Editing a helical minibinder against a type III secretion protein

The target, a type III secretion protein from Listeriaceae or one domain of it, has the sequence: MDQKMEALHQQLQKMRREKEVQEDALYVIRQKQVRLESVESELFHMEREKSNLVAQAHEVWQGNHGRSVAHEAEDIAHQNWRQLRRTVEDSREALQQEQKRLQNNVYQLEEEQKRIHKELLL

The starting binder has the sequence: SLTPAQKEFQKKMAKLEKKAKKLGKKLQDIIDDLEDDDDDDSEVLKKLLKLIKKQGKKLKDIQKEFEEVSKEEN

The site is a long, mostly helical surface, with target Trp61 in a loop at one end and Lys32, Arg35 and Leu95 toward the other. The binder lays two helices along it. Every structure, and every gain, loss or tie described here, comes from computation rather than measurement. Each variant is compared with the baseline, the best design so far, and edits are kept only when they improve on it.

If F9A+M13L+V69L is made, the binder is predicted to bind far worse. Binder Phe9 originally lies against target Leu53, Ala57, Val60 and Trp61, with Met13 also on Leu53 and the binder's Val69 beside Trp61. The variant cannot be placed reliably. Losing the large ring is a plausible cause, though no edit is isolated.

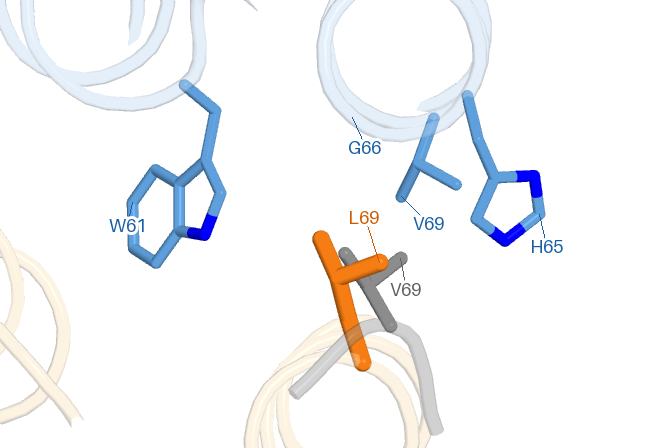
V69L with target Trp61, His65, Gly66 and Val69, showing the old side chain in gray, the new in orange and the target's residues in blue. Dashes in these pictures mark polar contacts in a single prediction; the text counts only contacts that most of the models share.

K19E+S70K is predicted to underperform the baseline by a wide margin. Binder Lys19 rests on target Met46 and forms a salt bridge with Glu49. Glutamate puts a negative charge beside Glu49 instead, probably turning attraction into repulsion. Binder position 70 only grazes target Trp61 with either side chain.

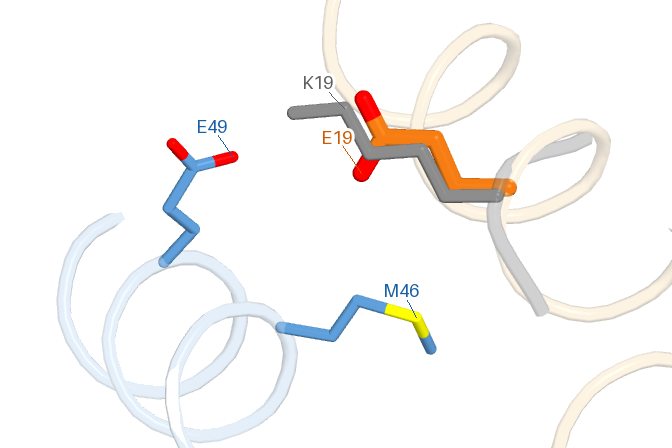
K19E with target Met46 and Glu49.

Given K47V+L51Y+Q55W, the variant is expected to fall far short of the baseline. Binder Val47 nearly loses target Thr87, and Tyr51 leaves it while gaining Leu43 and a hydrogen bond to the Asn80 backbone. Binder Trp55 trades glutamine's hydrogen bond to target Lys50 for one to Glu47 and spreads over Met46, Lys50 and Asn80. The added contacts do not explain the decline.

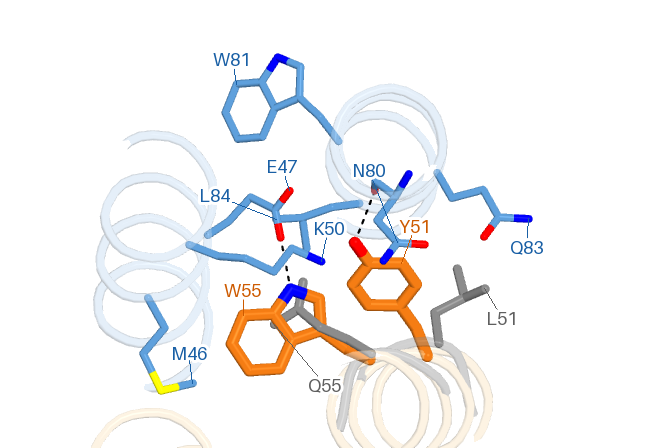
Q55W+L51Y with target Met46, Glu47, Lys50, Asn80, Trp81, Gln83 and Leu84.

In terms of predicted binding, A20L+V44H+I62F leaves the binder on par with the baseline. Binder Leu20 settles against target Met46, His44 keeps valine's contacts with Asp90 and Ser91, and Phe62 extends from Ala73 to the target's Val69, Glu72 and Ile76. Covering more surface brings no net benefit here.

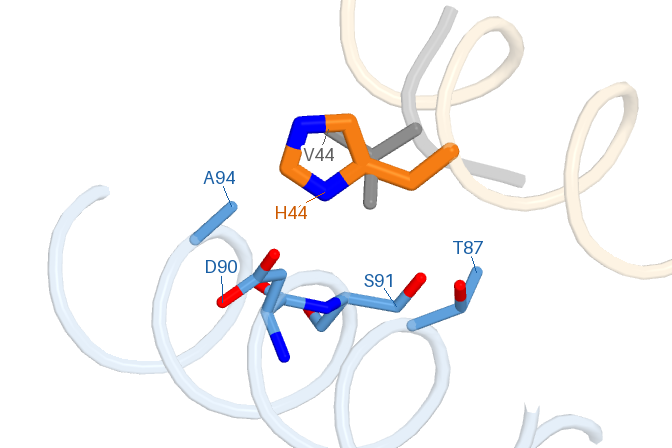
V44H with target Thr87, Asp90, Ser91 and Ala94.

With V44S+K47L+E73Y, the binder is expected to bind less tightly. Binder Ser44 gains hydrogen bonds to target Ser91 but leaves Asp90, Leu47 stays on Thr87, and Tyr73 moves from the fringe of Gly63 and Gly66 onto Trp61. Removing two charges may matter, but the contacts offer no clear cause.

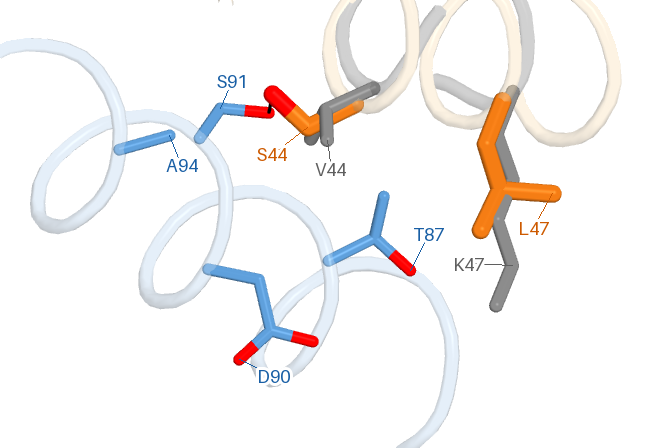
V44S+K47L with target Thr87, Asp90, Ser91 and Ala94.

For L16K+K58L, the computed call is worse. Binder Leu16 lies along target Glu49 and Lys50, whereas lysine forms a salt bridge with Glu49 and loses Lys50. Binder Leu58 keeps lysine's contacts with target Ile76 and Asn80. The new bridge may not repay the lost nonpolar contact, especially with another positive charge nearby.

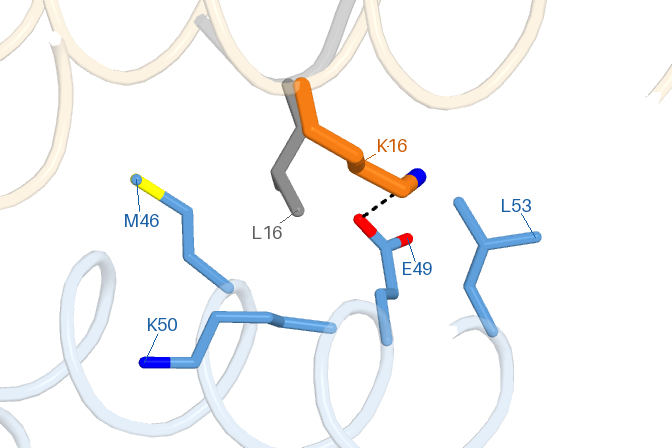
L16K with target Met46, Glu49, Lys50 and Leu53.

If Q6R+L45R is made, predicted binding becomes much weaker. Binder Arg6 preserves glutamine's contacts with target Val60 and Trp61, including the hydrogen bond to the Val60 backbone. Binder Arg45, however, abandons target Leu36 and merely brushes Lys32, which loses its salt bridge to binder Asp41. A positive charge probably suits this spot poorly.

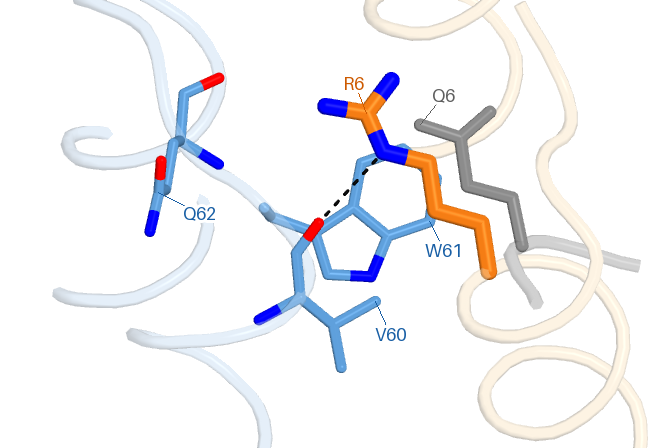
Q6R with target Val60, Trp61 and Gln62.

F9N+M13R+K19L is predicted to perform far below the baseline, and no dependable binding arrangement emerges. Polar side chains replace the two hydrophobic ones that covered target Leu53, while binder Leu19 cannot pair with target Glu49. Any of these losses could contribute.

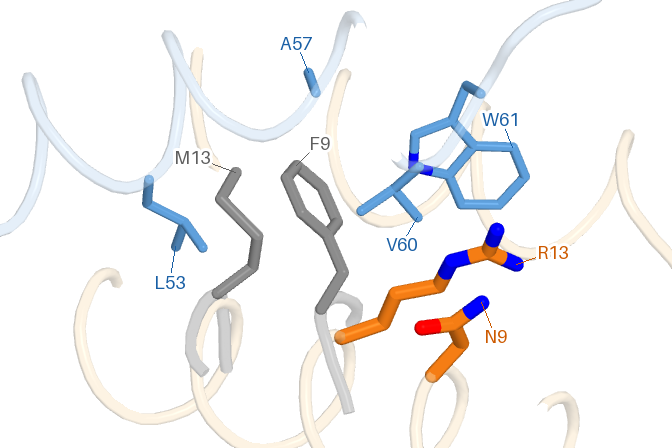
F9N+M13R, laid onto the earlier design's pose, with target Leu53, Ala57, Val60 and Trp61.

Given L23G+K26A+E43D, the variant is expected to trail the baseline badly. Binder Leu23 sits against target Val39, Glu42 and Leu43, and Lys26 makes a hydrogen bond to Ser38 and a salt bridge with Glu42. Glycine and alanine retain none of this, and glycine may also loosen the helix. Binder position 43 stays off the interface.

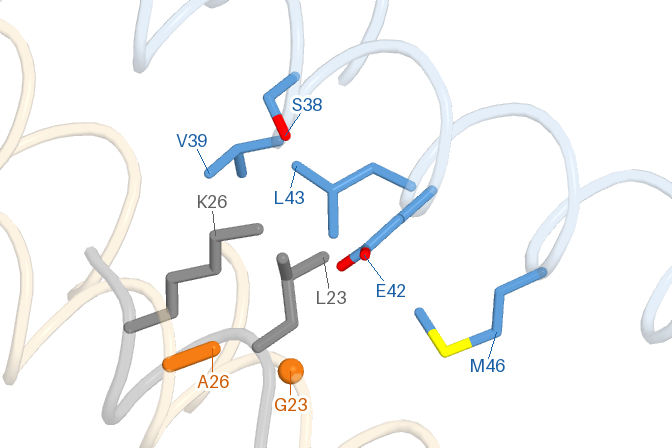
L23G+K26A with target Ser38, Val39, Glu42, Leu43 and Met46.

In terms of predicted binding, L23I+Q55D makes the binder superior to the baseline. Binder Ile23 keeps target Glu42 and shifts from Val39 and Leu43 toward Met46. Binder Asp55 turns the hydrogen bond with target Lys50 into a salt bridge and adds a hydrogen bond to Asn80, which may outweigh its proximity to the negative Glu47. Neither edit is isolated, and both enter the baseline.

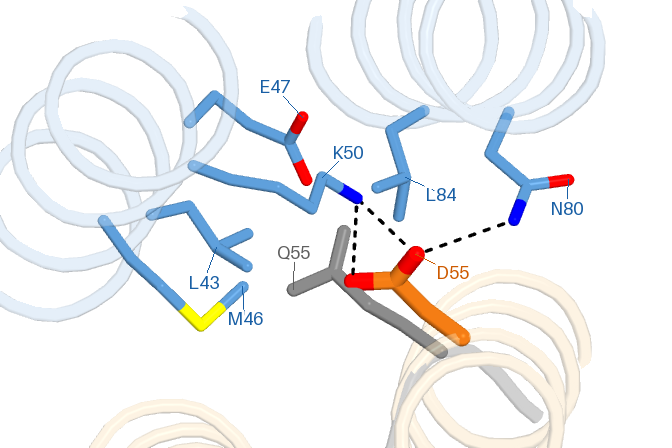
Q55D with target Leu43, Met46, Glu47, Lys50, Asn80 and Leu84.

With Q6L+L45F+L48Q, the binder is expected to bind much less tightly. Binder Leu6 keeps target Trp61 but loses Val60 and its backbone hydrogen bond, and Phe45 scarcely reaches Leu36. Binder Gln48 bonds to target Ser91 but brings a polar group against Leu84, Thr87 and Val88, where leucine needed no hydrogen-bond partner. The whole binder shifts, making blame hard to assign.

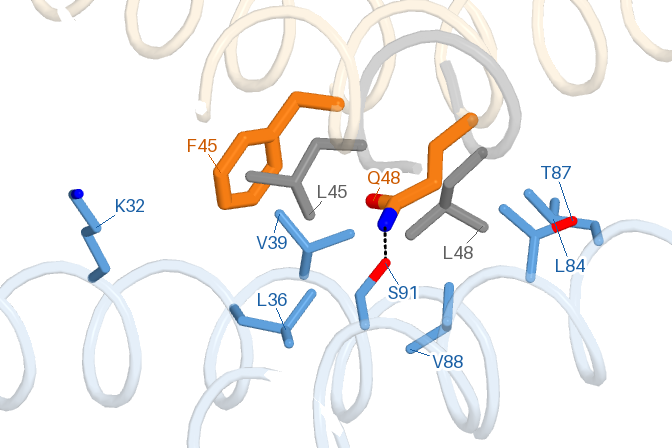
L48Q+L45F with target Lys32, Leu36, Val39, Leu84, Thr87, Val88 and Ser91.

For F9A+V69L+S70F, the computed call is far worse, and the binder's placement is again uncertain. Phenylalanine at binder position 70, on the edge of target Trp61, does not rescue the two edits seen earlier. Their recurrence leaves the effects of removing binder Phe9 and enlarging its Val69 entangled.

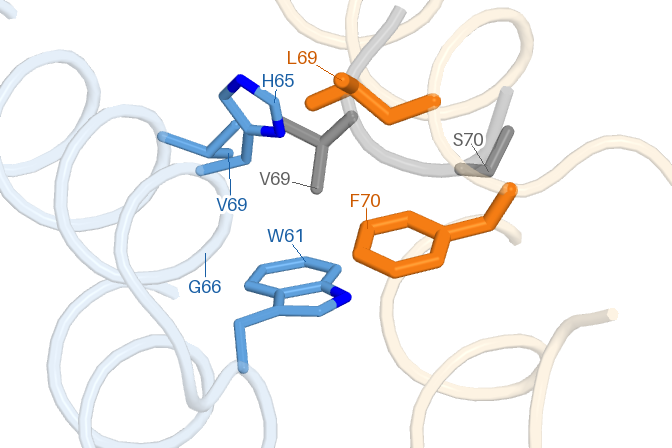
V69L+S70F with target Trp61, His65, Gly66 and Val69.

If D33N+D37S+L48F is made, the binder is predicted to bind about equally well. Binder Asn33 gives up the salt bridge with target Arg35, and position 37 has no lasting contact before or after. Binder Phe48 keeps target Thr87 and Val88 and adds Leu36, Val39, Leu43 and Leu84, while binder residues 45, 47 and 52 lose contacts. Gains and losses may cancel.

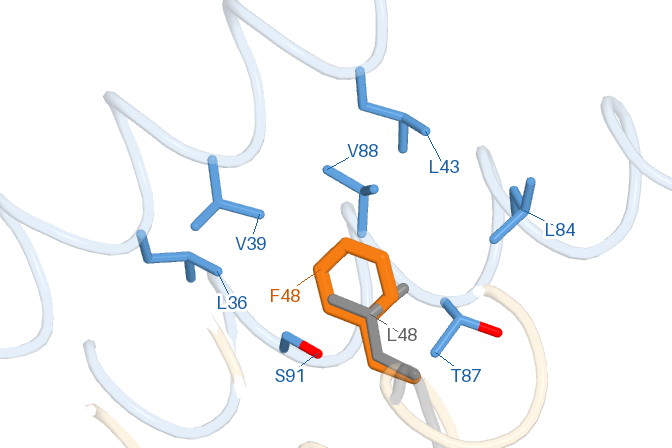
L48F with target Leu36, Val39, Leu43, Leu84, Thr87, Val88 and Ser91.

D33E+L34F is predicted to perform like the baseline. Binder Glu33 preserves the salt bridge with target Arg35, and Phe34 extends leucine's contact with Lys32 to Val28 and Gln31. The ring fits, but this pair offers no evident advantage.

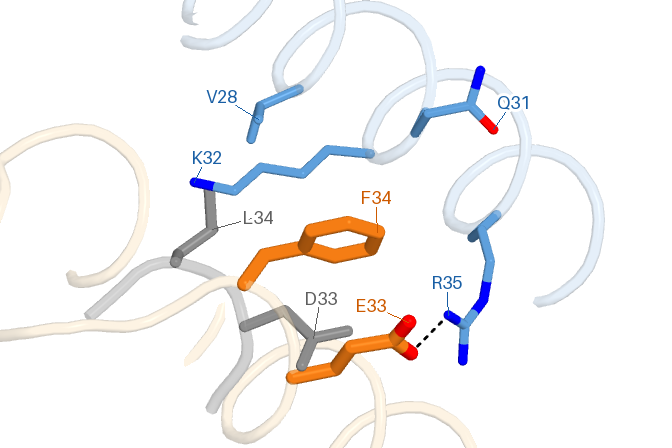
L34F+D33E with target Val28, Gln31, Lys32 and Arg35.

Given L27V+L34F+L45F, the variant is expected to surpass the baseline. Binder Val27 rests on target Val39, which leucine only skimmed, and Phe34 adds Val28 to its Lys32 contact. Binder Phe45 now reaches target Lys32 and Leu95 as well as Leu36. Both phenylalanines appeared earlier without a gain, so the benefit may depend on Val27 or on the combined hydrophobic fit. All three edits join the baseline.

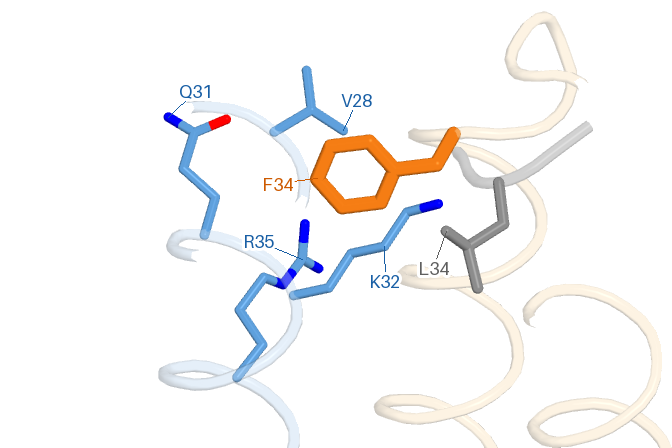
L34F with target Val28, Gln31, Lys32 and Arg35.

In terms of predicted binding, I62L+K64E leaves the binder level with the baseline. Binder Leu62 meets target Ala73 just as isoleucine does. Binder position 64 makes no persistent target contact, which probably explains why reversing its charge is tolerated.

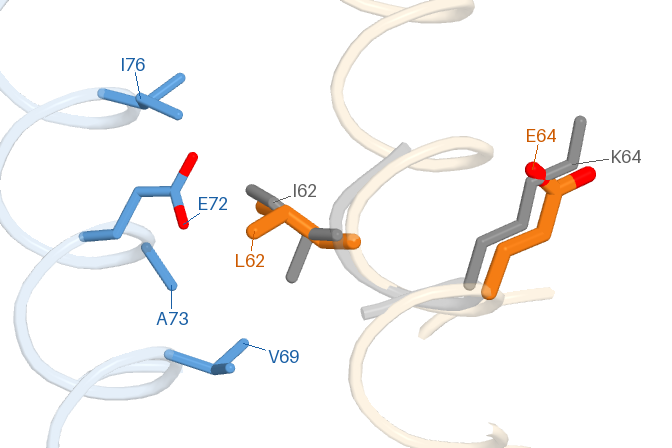
I62L+K64E with target Val69, Glu72, Ala73 and Ile76.

With E17I+D33E+S70A, the binder is expected to bind about as tightly. Binder position 17 stays clear of the target, Glu33 maintains the bridge to target Arg35, and Ala70 sits closer against Trp61. Elsewhere, binder Leu16 gains target Leu53, while Phe45 loses Leu95 and Asp55 loses a Leu84 contact.

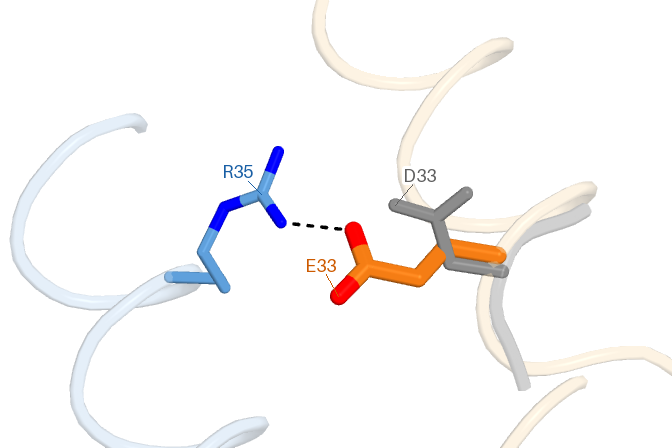
D33E with target Arg35.

For I62L+S70A, the computed call is no real difference. Binder Leu62 again lies on target Ala73, but this time Ala70 only skims Trp61, as serine does. Both edits are conservative, and binder Leu59 parts from target Lys50 without an apparent net cost.

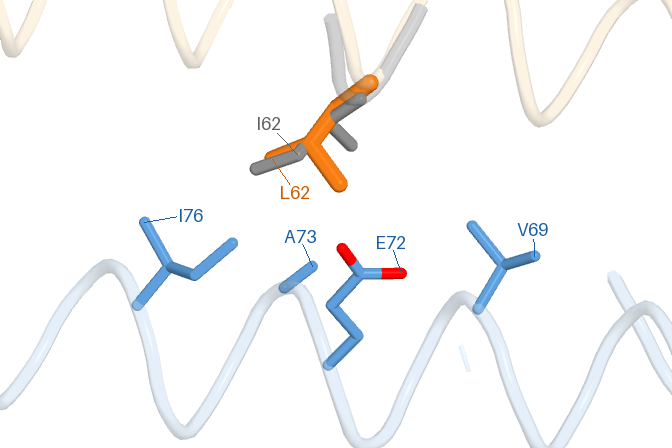
I62L with target Val69, Glu72, Ala73 and Ile76.

If Q10M+D41A+I62L is made, predicted binding stays about the same. Binder Met10 keeps target Trp61 and Leu62 keeps Ala73. Binder Ala41 exchanges contact with target Leu95 and the Lys32 salt bridge for contact with Ala94, and binder Asp37 also loses a bridge to Lys32. New hydrogen bonds from the binder backbone to target Lys32 and Arg35 may compensate.

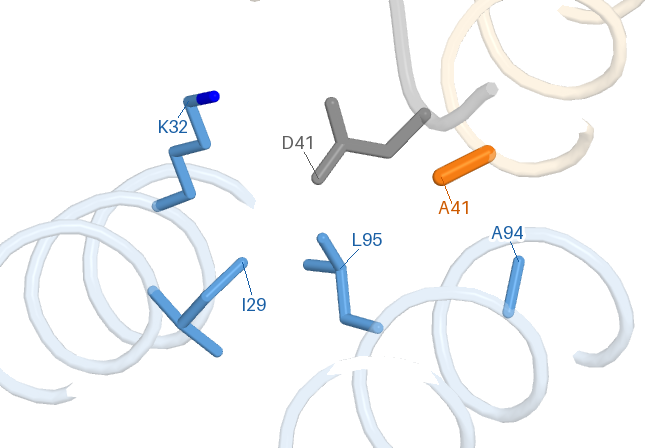
D41A with target Ile29, Lys32, Ala94 and Leu95.

The best design overall carries L23I+L27V+L34F+L45F+Q55D. It is predicted to bind better than the starting design, with a confidently modelled interface, and has the sequence: SLTPAQKEFQKKMAKLEKKAKKIGKKVQDIIDDFEDDDDDDSEVFKKLLKLIKKDGKKLKDIQKEFEEVSKEEN

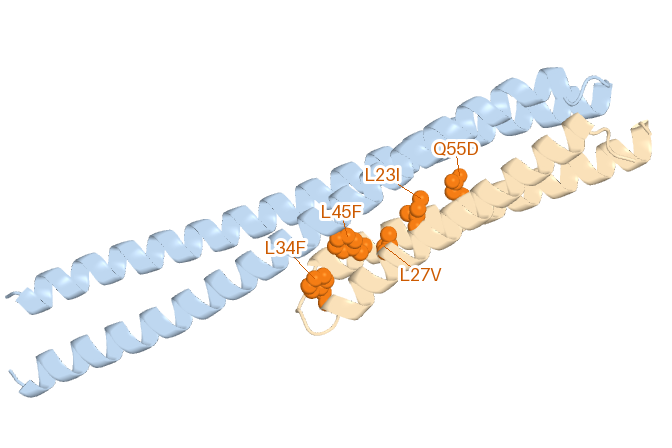
The final complex, with the target in pale blue, the binder in pale orange and the side chains that differ from the start as orange spheres.

The predictions favor a hydrophobic strip along the binder, supported by matched charges, although edits made in groups leave each position's share an inference. At one end, they favor keeping binder Phe9, Met13 and Val69 around target Leu53 and Trp61, with Gln6 bonded to the Val60 backbone. In the middle, they favor aliphatic side chains at binder positions 16, 23 and 27 along the target helix from Val39 to Lys50, and leucine at 51. At the other end, they favor Phe34 and Phe45, in combination with Val27, around target Val28, Lys32, Leu36 and Leu95, with leucine or phenylalanine at binder position 48.

The favored charge pairs are binder Lys19 with target Glu49, binder Lys26 with target Glu42, and binder Asp55 with target Lys50. The bridges from binder Asp33 and Asp41 appear more dispensable, and binder positions 17, 62 and 64 tolerate the replacements tried. The predictions argue against shrinking binder Phe9 or Leu23, putting an acid opposite target Glu49, placing charged or polar groups at binder positions 16, 45 or 48, and adding bulk at 51 and 55 merely to make more contacts.